# Side-chain replacements in a minibinder against a DinB-like protein

The target was a DinB-like domain-containing protein from Ktedonobacterales.

Target sequence: MTTVESSFEKVRPKMVAARIEFMGRLAKFSKAELAQLSTHEGYTPLRLAYHLYIADGLALDQMQRVQNEENPLLEDLAVEVPHLLETAEPPTSLDAVLGGLVARREEIFEYLKSLPEEAWARPFHTSEQEGCKFYQLVDALPQFDQEHAQQLVAIKAQKTE

Starting binder sequence: PDYSTVTYSEEYRAVKIIIKLREKGKSRKKTLKIMLKIFKSEDLVRALVKNIYGDDDDDDDDD

Predicted complex (target, then binder):
Amino acid sequence: MTTVESSFEKVRPKMVAARIEFMGRLAKFSKAELAQLSTHEGYTPLRLAYHLYIADGLALDQMQRVQNEENPLLEDLAVEVPHLLETAEPPTSLDAVLGGLVARREEIFEYLKSLPEEAWARPFHTSEQEGCKFYQLVDALPQFDQEHAQQLVAIKAQKTE
Amino acid sequence: PDYSTVTYSEEYRAVKIIIKLREKGKSRKKTLKIMLKIFKSEDLVRALVKNIYGDDDDDDDDD
Repeated sequence: MTTVESSFEKVRPKMVAARIEFMGRLAKFSKAELAQLSTHEGYTPLRLAYHLYIADGLALDQMQRVQNEENPLLEDLAVEVPHLLETAEPPTSLDAVLGGLVARREEIFEYLKSLPEEAWARPFHTSEQEGCKFYQLVDALPQFDQEHAQQLVAIKAQKTE
Repeated sequence: PDYSTVTYSEEYRAVKIIIKLREKGKSRKKTLKIMLKIFKSEDLVRALVKNIYGDDDDDDDDD
């Protein structure tokens, strides 16, 4: 009996690993550090986490568009998310943002598990690339998490000098 | 690392418990010992404890 690993099973460990890294880096900041940093302009640690929370919600919407539309034009999450953040107040507590991140990722996992294998090859395009497929959209999520984890490392490394 | 059995809820619970243990002054070593008794995934526990505690907390021992 030949068992082929499903598209979901291929991406699941990458998504989990990248989020573990981000969550650990975020949780390294103390309450005092988070409070002090919250007064700074730009991407603070809680703001970066909120950025991922919003991005996961938009990513789920994009996944649904790929399944419900024929070859939709999708915009990069890095372009869409900043516009939403301009008017939103980020969470002030670590517990709130962690809970939100988990809830949205559980929604994404339930959605992805519900998809038949052929769904993973459904097409979409961007302004820069034709012939993208659904699995590439999902593969972008662990990369996005890794980029945000690196930003947390950079913020933590900024020391009093 | 093997995360095949790890869920996001389990990850969240693990992070919250590690944060509380650190706030109570538990060393990295003691926290790791406690966490390995609670969670099935050793890789999850070791990755989170390493990232949350960092190298600066390695020399605390309250045994």

All structures and binding effects described here came from computation, not from measurement.

## 1. Variant I19M

I19, in the binder's first helix, packed against target A27. With I19M, binding probably persisted unchanged. The methionine kept that contact and also reached target L94, but the longer, more flexible side chain brought no evident benefit. The starting design remained the current lead.

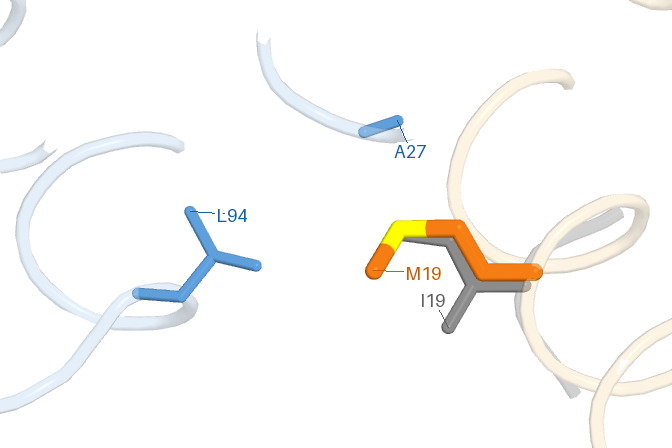
I19M near target A27 and L94, with the old side chain in gray, the new one in orange and target residues in blue. In every panel, a dashed line is a polar contact in that particular model; some don't hold up in repeat predictions, and the text doesn't count them.

## 2. Variant S4W

S4, in the binder's N-terminal loop, formed a backbone hydrogen bond to target R12. Relative to the current lead, S4W had a much lower predicted affinity. The variant could not be placed reliably on the target and was discarded. The bulky indole may have disturbed the loop conformation that presented the backbone to the arginine.

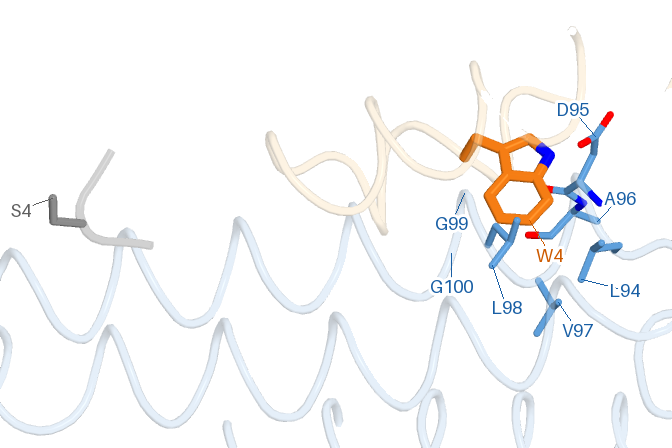
S4W superimposed on the earlier design's pose, with target residues L94 to G100.

## 3. Variant T7L

Binder T7, in the loop just before helix 1, only grazed target R12. The computed effect of T7L on binding was strongly negative. No dependable complex emerged, and leucine was rejected. So faint a contact did not explain the result, which suggested that threonine helped shape the binder itself.

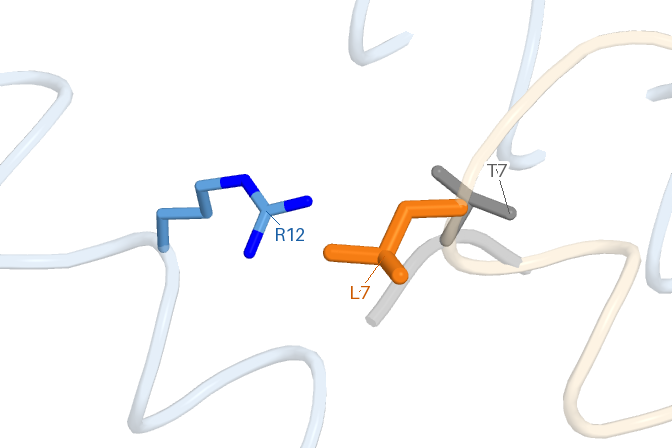
T7L superimposed on the earlier design's pose, beside target R12.

## 4. Variant S4N

S4N returned to the loop serine whose backbone bonded to target R12. Predicted binding was about equal to that of the current lead. Asparagine preserved the hydrogen bond, presumably because a small polar side chain left the loop's shape intact. With nothing gained, serine stayed.

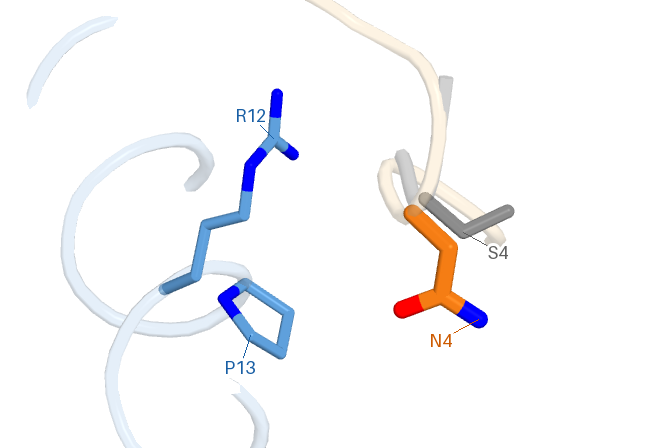
S4N beside target R12 and P13.

## 5. Variant S4G

S4G removed the side chain from the same R12-bonding position of the binder. Here the replacement sharply lowered predicted binding, and the variant, lacking a well-defined pose, was dropped. Glycine can make the same backbone bond, but its flexibility may have loosened the loop. Even a main-chain contact could evidently depend on the side chain.

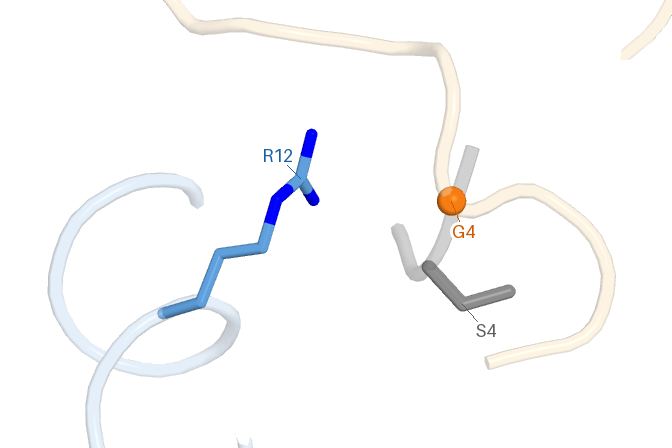
S4G superimposed on the earlier design's pose, beside target R12.

## 6. Variant Y8V

Y8, in binder helix 1, lay against target V16, R19, R105 and F109 and hydrogen-bonded to R105. For Y8V, binding probably held steady. Valine packed against target V102, R105, E106 and F109. Binder S9 lost its hydrogen bond to target E106, and binder E11 lost its contacts with target R19 and the I20 backbone. Nonpolar packing apparently sufficed without these interactions, but the current lead kept its tyrosine.

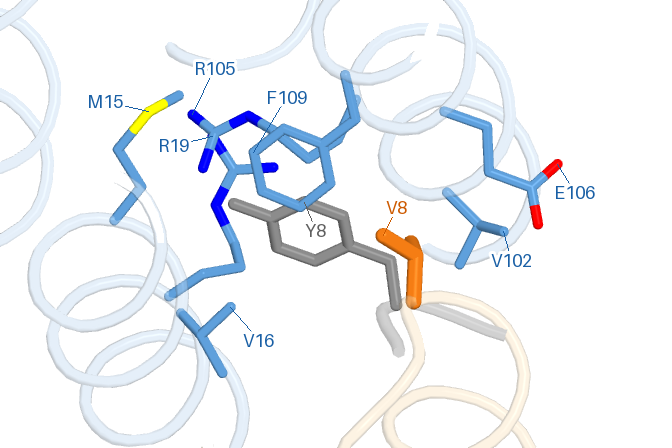
Y8V among target V16, R19, V102, R105, E106 and F109.

## 7. Variant V6S

Binder loop residue V6 packed against target V16 and bonded through its backbone to target R12. V6S reduced the modelled affinity greatly. No convincing arrangement of the complex was found, and valine was retained. Its branched nonpolar side chain probably anchored the loop on the target's valine in a way that a small hydroxyl-bearing group could not.

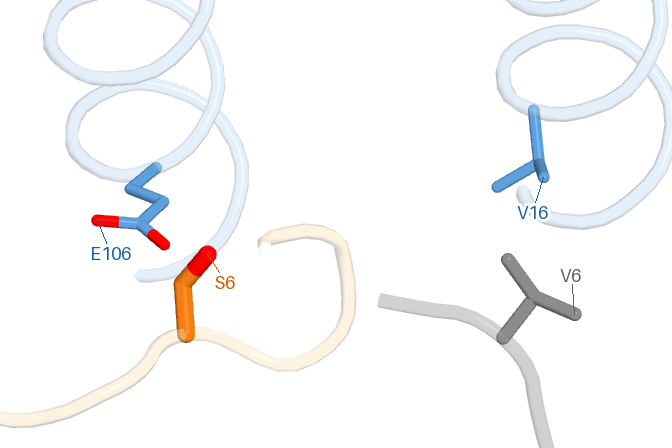
V6S superimposed on the earlier design's pose, with target V16 and E106.

## 8. Variant S9A

S9, in binder helix 1, hydrogen-bonded to target E106. The predicted effect of S9A was neutral. Alanine only brushed target V102 and E106, so the serine's bond appeared dispensable, as exposed hydrogen bonds competing with water often are. The replacement was not carried forward.

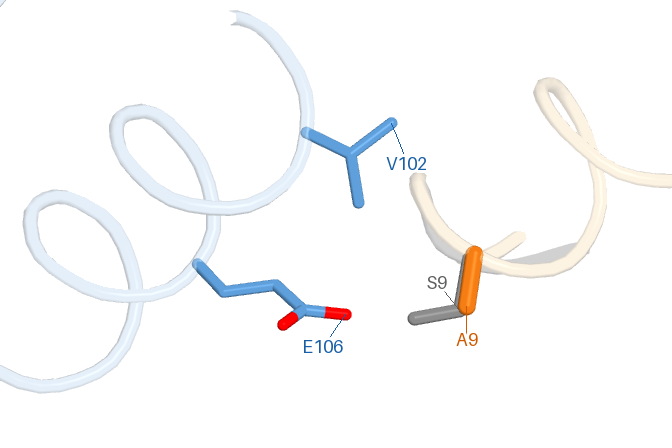
S9A beside target V102 and E106.

## 9. Variant Y8K

Y8K placed lysine where the binder's tyrosine met target V16, R19, R105 and F109. Binding was expected to be far weaker than that of the current lead. The variant had no trustworthy pose and was set aside. Since valine had been tolerated, loss of the ring was an unlikely cause. More plausibly, a positive charge was unwelcome beside two arginines and a hydrophobic patch.

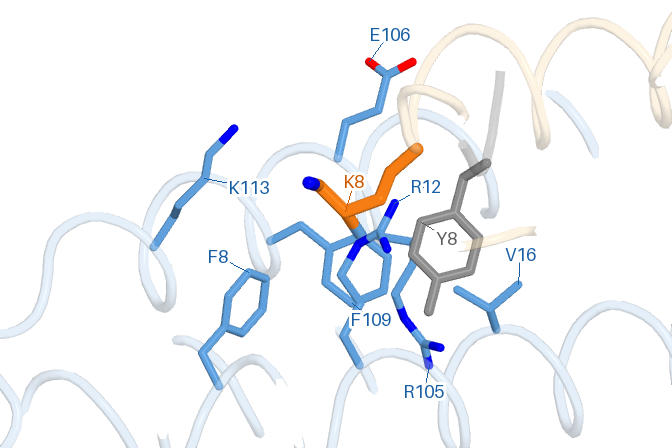
Y8K with target V16, R105, E106 and F109 among the residues drawn.

## 10. Variant Y12G

Y12, in binder helix 1, covered target L98, G99 and V102. Here Y12G lowered computed binding severely. The binding mode became uncertain, and tyrosine stayed. Besides deleting the ring, the replacement put glycine inside a helix, where its backbone freedom may have destabilized the segment facing the target.

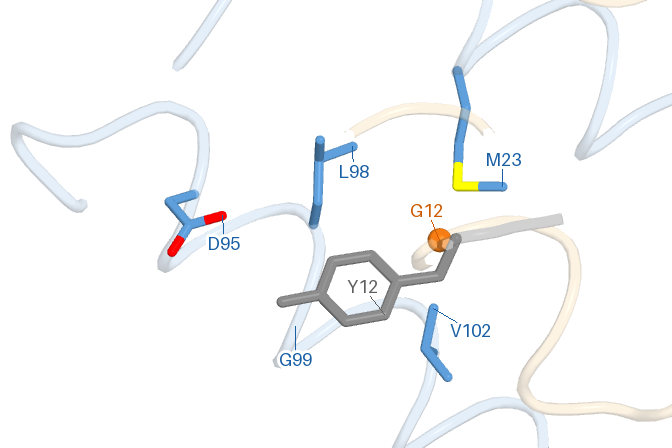
Y12G opposite target M23, D95, L98, G99 and V102.

## 11. Variant L44A

L44, in binder helix 3, packed against target I20. With L44A, binding probably deteriorated greatly. No reliable pose remained, and the variant was abandoned. Alanine was likely too short to reach the isoleucine, leaving a gap in a hydrophobic cluster that also included binder Y3 and L48.

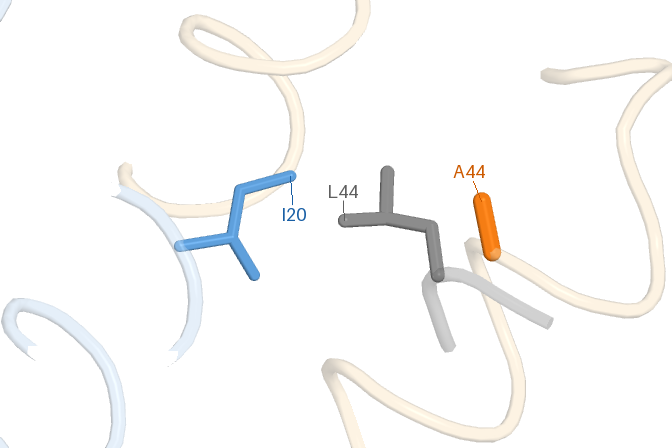
L44A beside target I20.

## 12. Variant L48I

Binder L48, one helical turn further on, also rested on target I20. Relative to the current lead, L48I showed a large fall in predicted affinity. It could not be positioned with confidence and was not kept. Isoleucine matches leucine in size but branches closer to the backbone, so the packing here probably depended on shape as well as hydrophobicity.

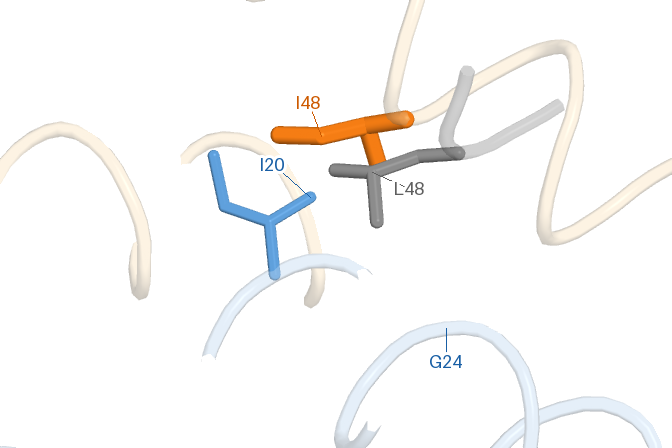
L48I near target I20 and G24.

## 13. Variant Y12S

Y12S put serine in place of the binder ring that covered target L98, G99 and V102. Its computed effect on binding was neutral. Serine scarcely reached L98 and V102, and binder S9 lost its bond to target E106, but binder K16 now packed against target L98. That contact may have compensated, and the glycine result now looked more like a backbone problem than a need for the ring. The current lead was unchanged.

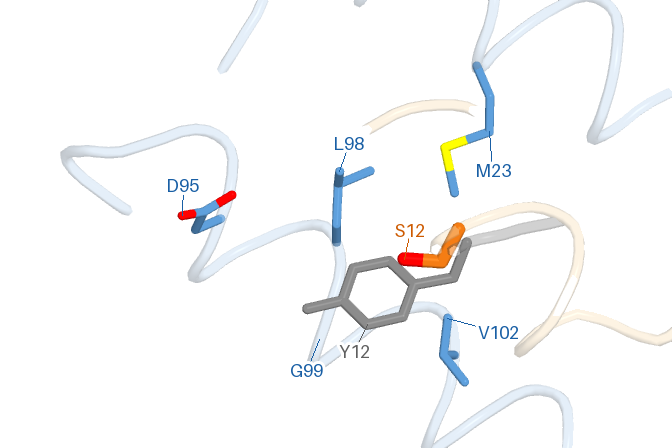
Y12S opposite target M23, D95, L98, G99 and V102.

## 14. Variant T7V

T7V exchanged the hydroxyl of binder T7, which made only marginal contact with target R12, for a methyl group. Predicted binding fell far below that of the current lead. The variant had no credible pose and was rejected. Because valine is nearly the same shape as threonine, this result and that of T7L pointed to the hydroxyl, which may have capped the start of helix 1.

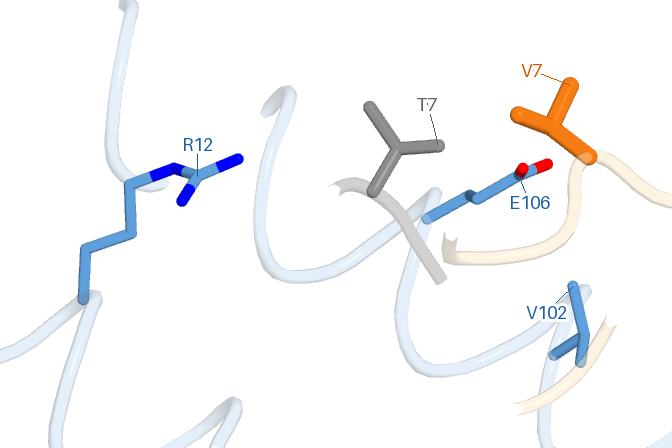
T7V superimposed on the earlier design's pose, with target R12, V102 and E106.

## 15. Variant N51Y

N51, in binder helix 3, hydrogen-bonded to target E21 and packed against target G24. Here N51Y raised predicted binding. Tyrosine gave up the hydrogen bond but lay across target I20, E21, G24 and R25, while binder S9 gained a backbone bond to target E106. Glycine leaves an open patch on a helix surface, and the broad ring probably covered it better than asparagine had. This variant became the current lead.

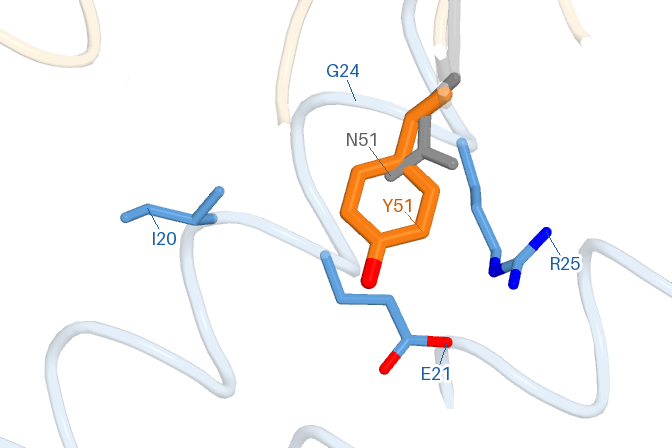
N51Y against target I20, E21, G24 and R25.

## 16. Variant Y8M

In the current lead, binder Y8 contacted target V16, R19, R105, E106 and F109, with a hydrogen bond to R105 and a backbone bond to E106. For Y8M, binding probably stayed the same. Methionine lost R19 and the bond to R105 but kept the rest, again suggesting that nonpolar packing mattered most. It was not adopted.

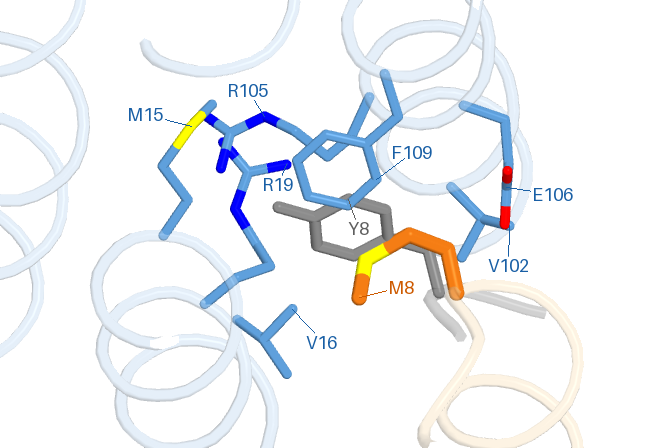
Y8M among target V16, R19, R105, E106 and F109.

## 17. Variant E11I

E11, in binder helix 1, packed against target I20 in the current lead. E11I raised the modelled affinity. Isoleucine touched both I20 and M23 of the target, although binder V15 lost its own contact with M23. A hydrocarbon side chain probably suited these nonpolar residues better than a carboxylate, which is costly to shield from water. The variant, carrying E11I/N51Y, became the current lead.

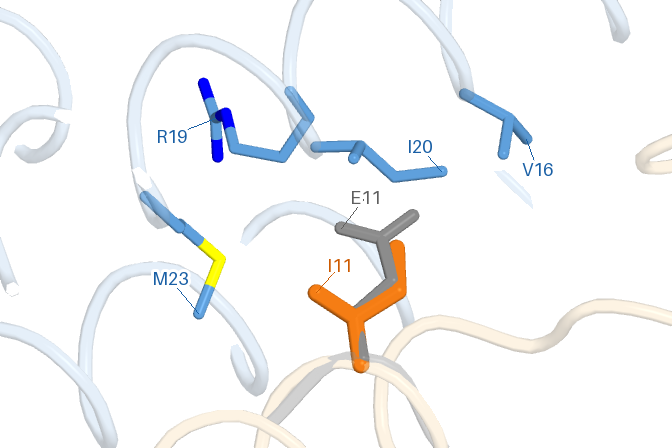
E11I near target V16, R19, I20 and M23.

## 18. Variant Y8I

Binder Y8 still packed against target V16, R19, R105, E106 and F109. The predicted effect of Y8I was neutral. Isoleucine contacted target R19, V102, R105 and F109, and binder Y12 gained a contact with target M23. Like valine and methionine, it seemed an adequate nonpolar substitute without offering an advantage, so tyrosine remained.

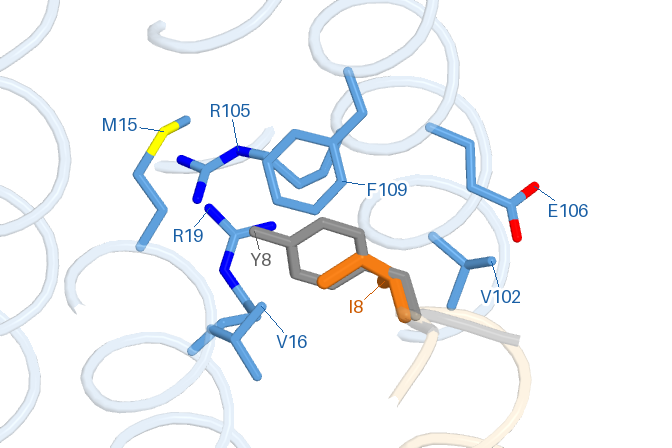
Y8I among target V16, R19, V102, R105 and F109.

## 19. Variant R22Y

R22, in binder helix 1, hydrogen-bonded to the backbone of target A27 and K28 and packed against K28. With R22Y, binding was expected to be weaker than that of the current lead. Tyrosine made no persistent contact with the target and was not retained. Arginine's long reach and multiple donors probably suited the backbone carbonyls at the end of this target helix, which a rigid ring could not engage.

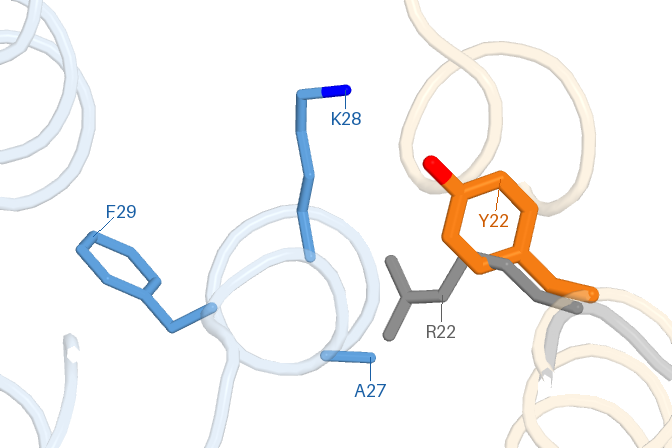
R22Y near target A27, K28 and F29.

## The resulting design

The best design was E11I/N51Y, with a confidently modelled interface and better predicted binding than the starting design.

Final binder sequence: PDYSTVTYSEIYRAVKIIIKLREKGKSRKKTLKIMLKIFKSEDLVRALVKYIYGDDDDDDDDD

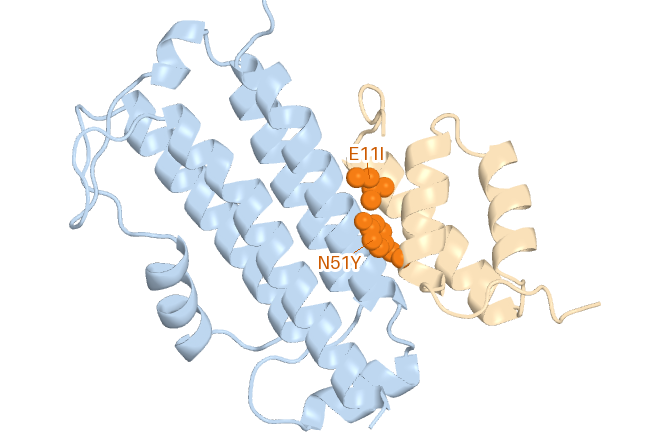
The whole final complex, with the target in pale blue, the binder in pale orange and the side chains that differ from the start as orange spheres.

## What the predictions favored

The predictions favored nonpolar coverage of the target helix bearing I20, M23 and G24. Binder Y3, I11, L44, L48 and Y51 surrounded target I20, and both gains came from placing a more hydrophobic side chain here: isoleucine at binder position 11 and tyrosine at 51. Leucine was preferred to alanine at 44 and to isoleucine at 48.

The binder loop that met target R12 and V16 did best with serine or asparagine at position 4, valine at 6 and threonine at 7. At the end of the target helix, binder R22 supplied hydrogen bonds to the backbone of A27 and K28.

Other binder positions allowed more latitude. Position 8, facing target R105 and F109, accepted tyrosine, valine, methionine or isoleucine, while position 9 tolerated alanine, 12 serine and 19 methionine. The predictions argued against tryptophan at 4, glycine at 4 or 12, serine at 6, leucine or valine at 7, lysine at 8 and tyrosine at 22.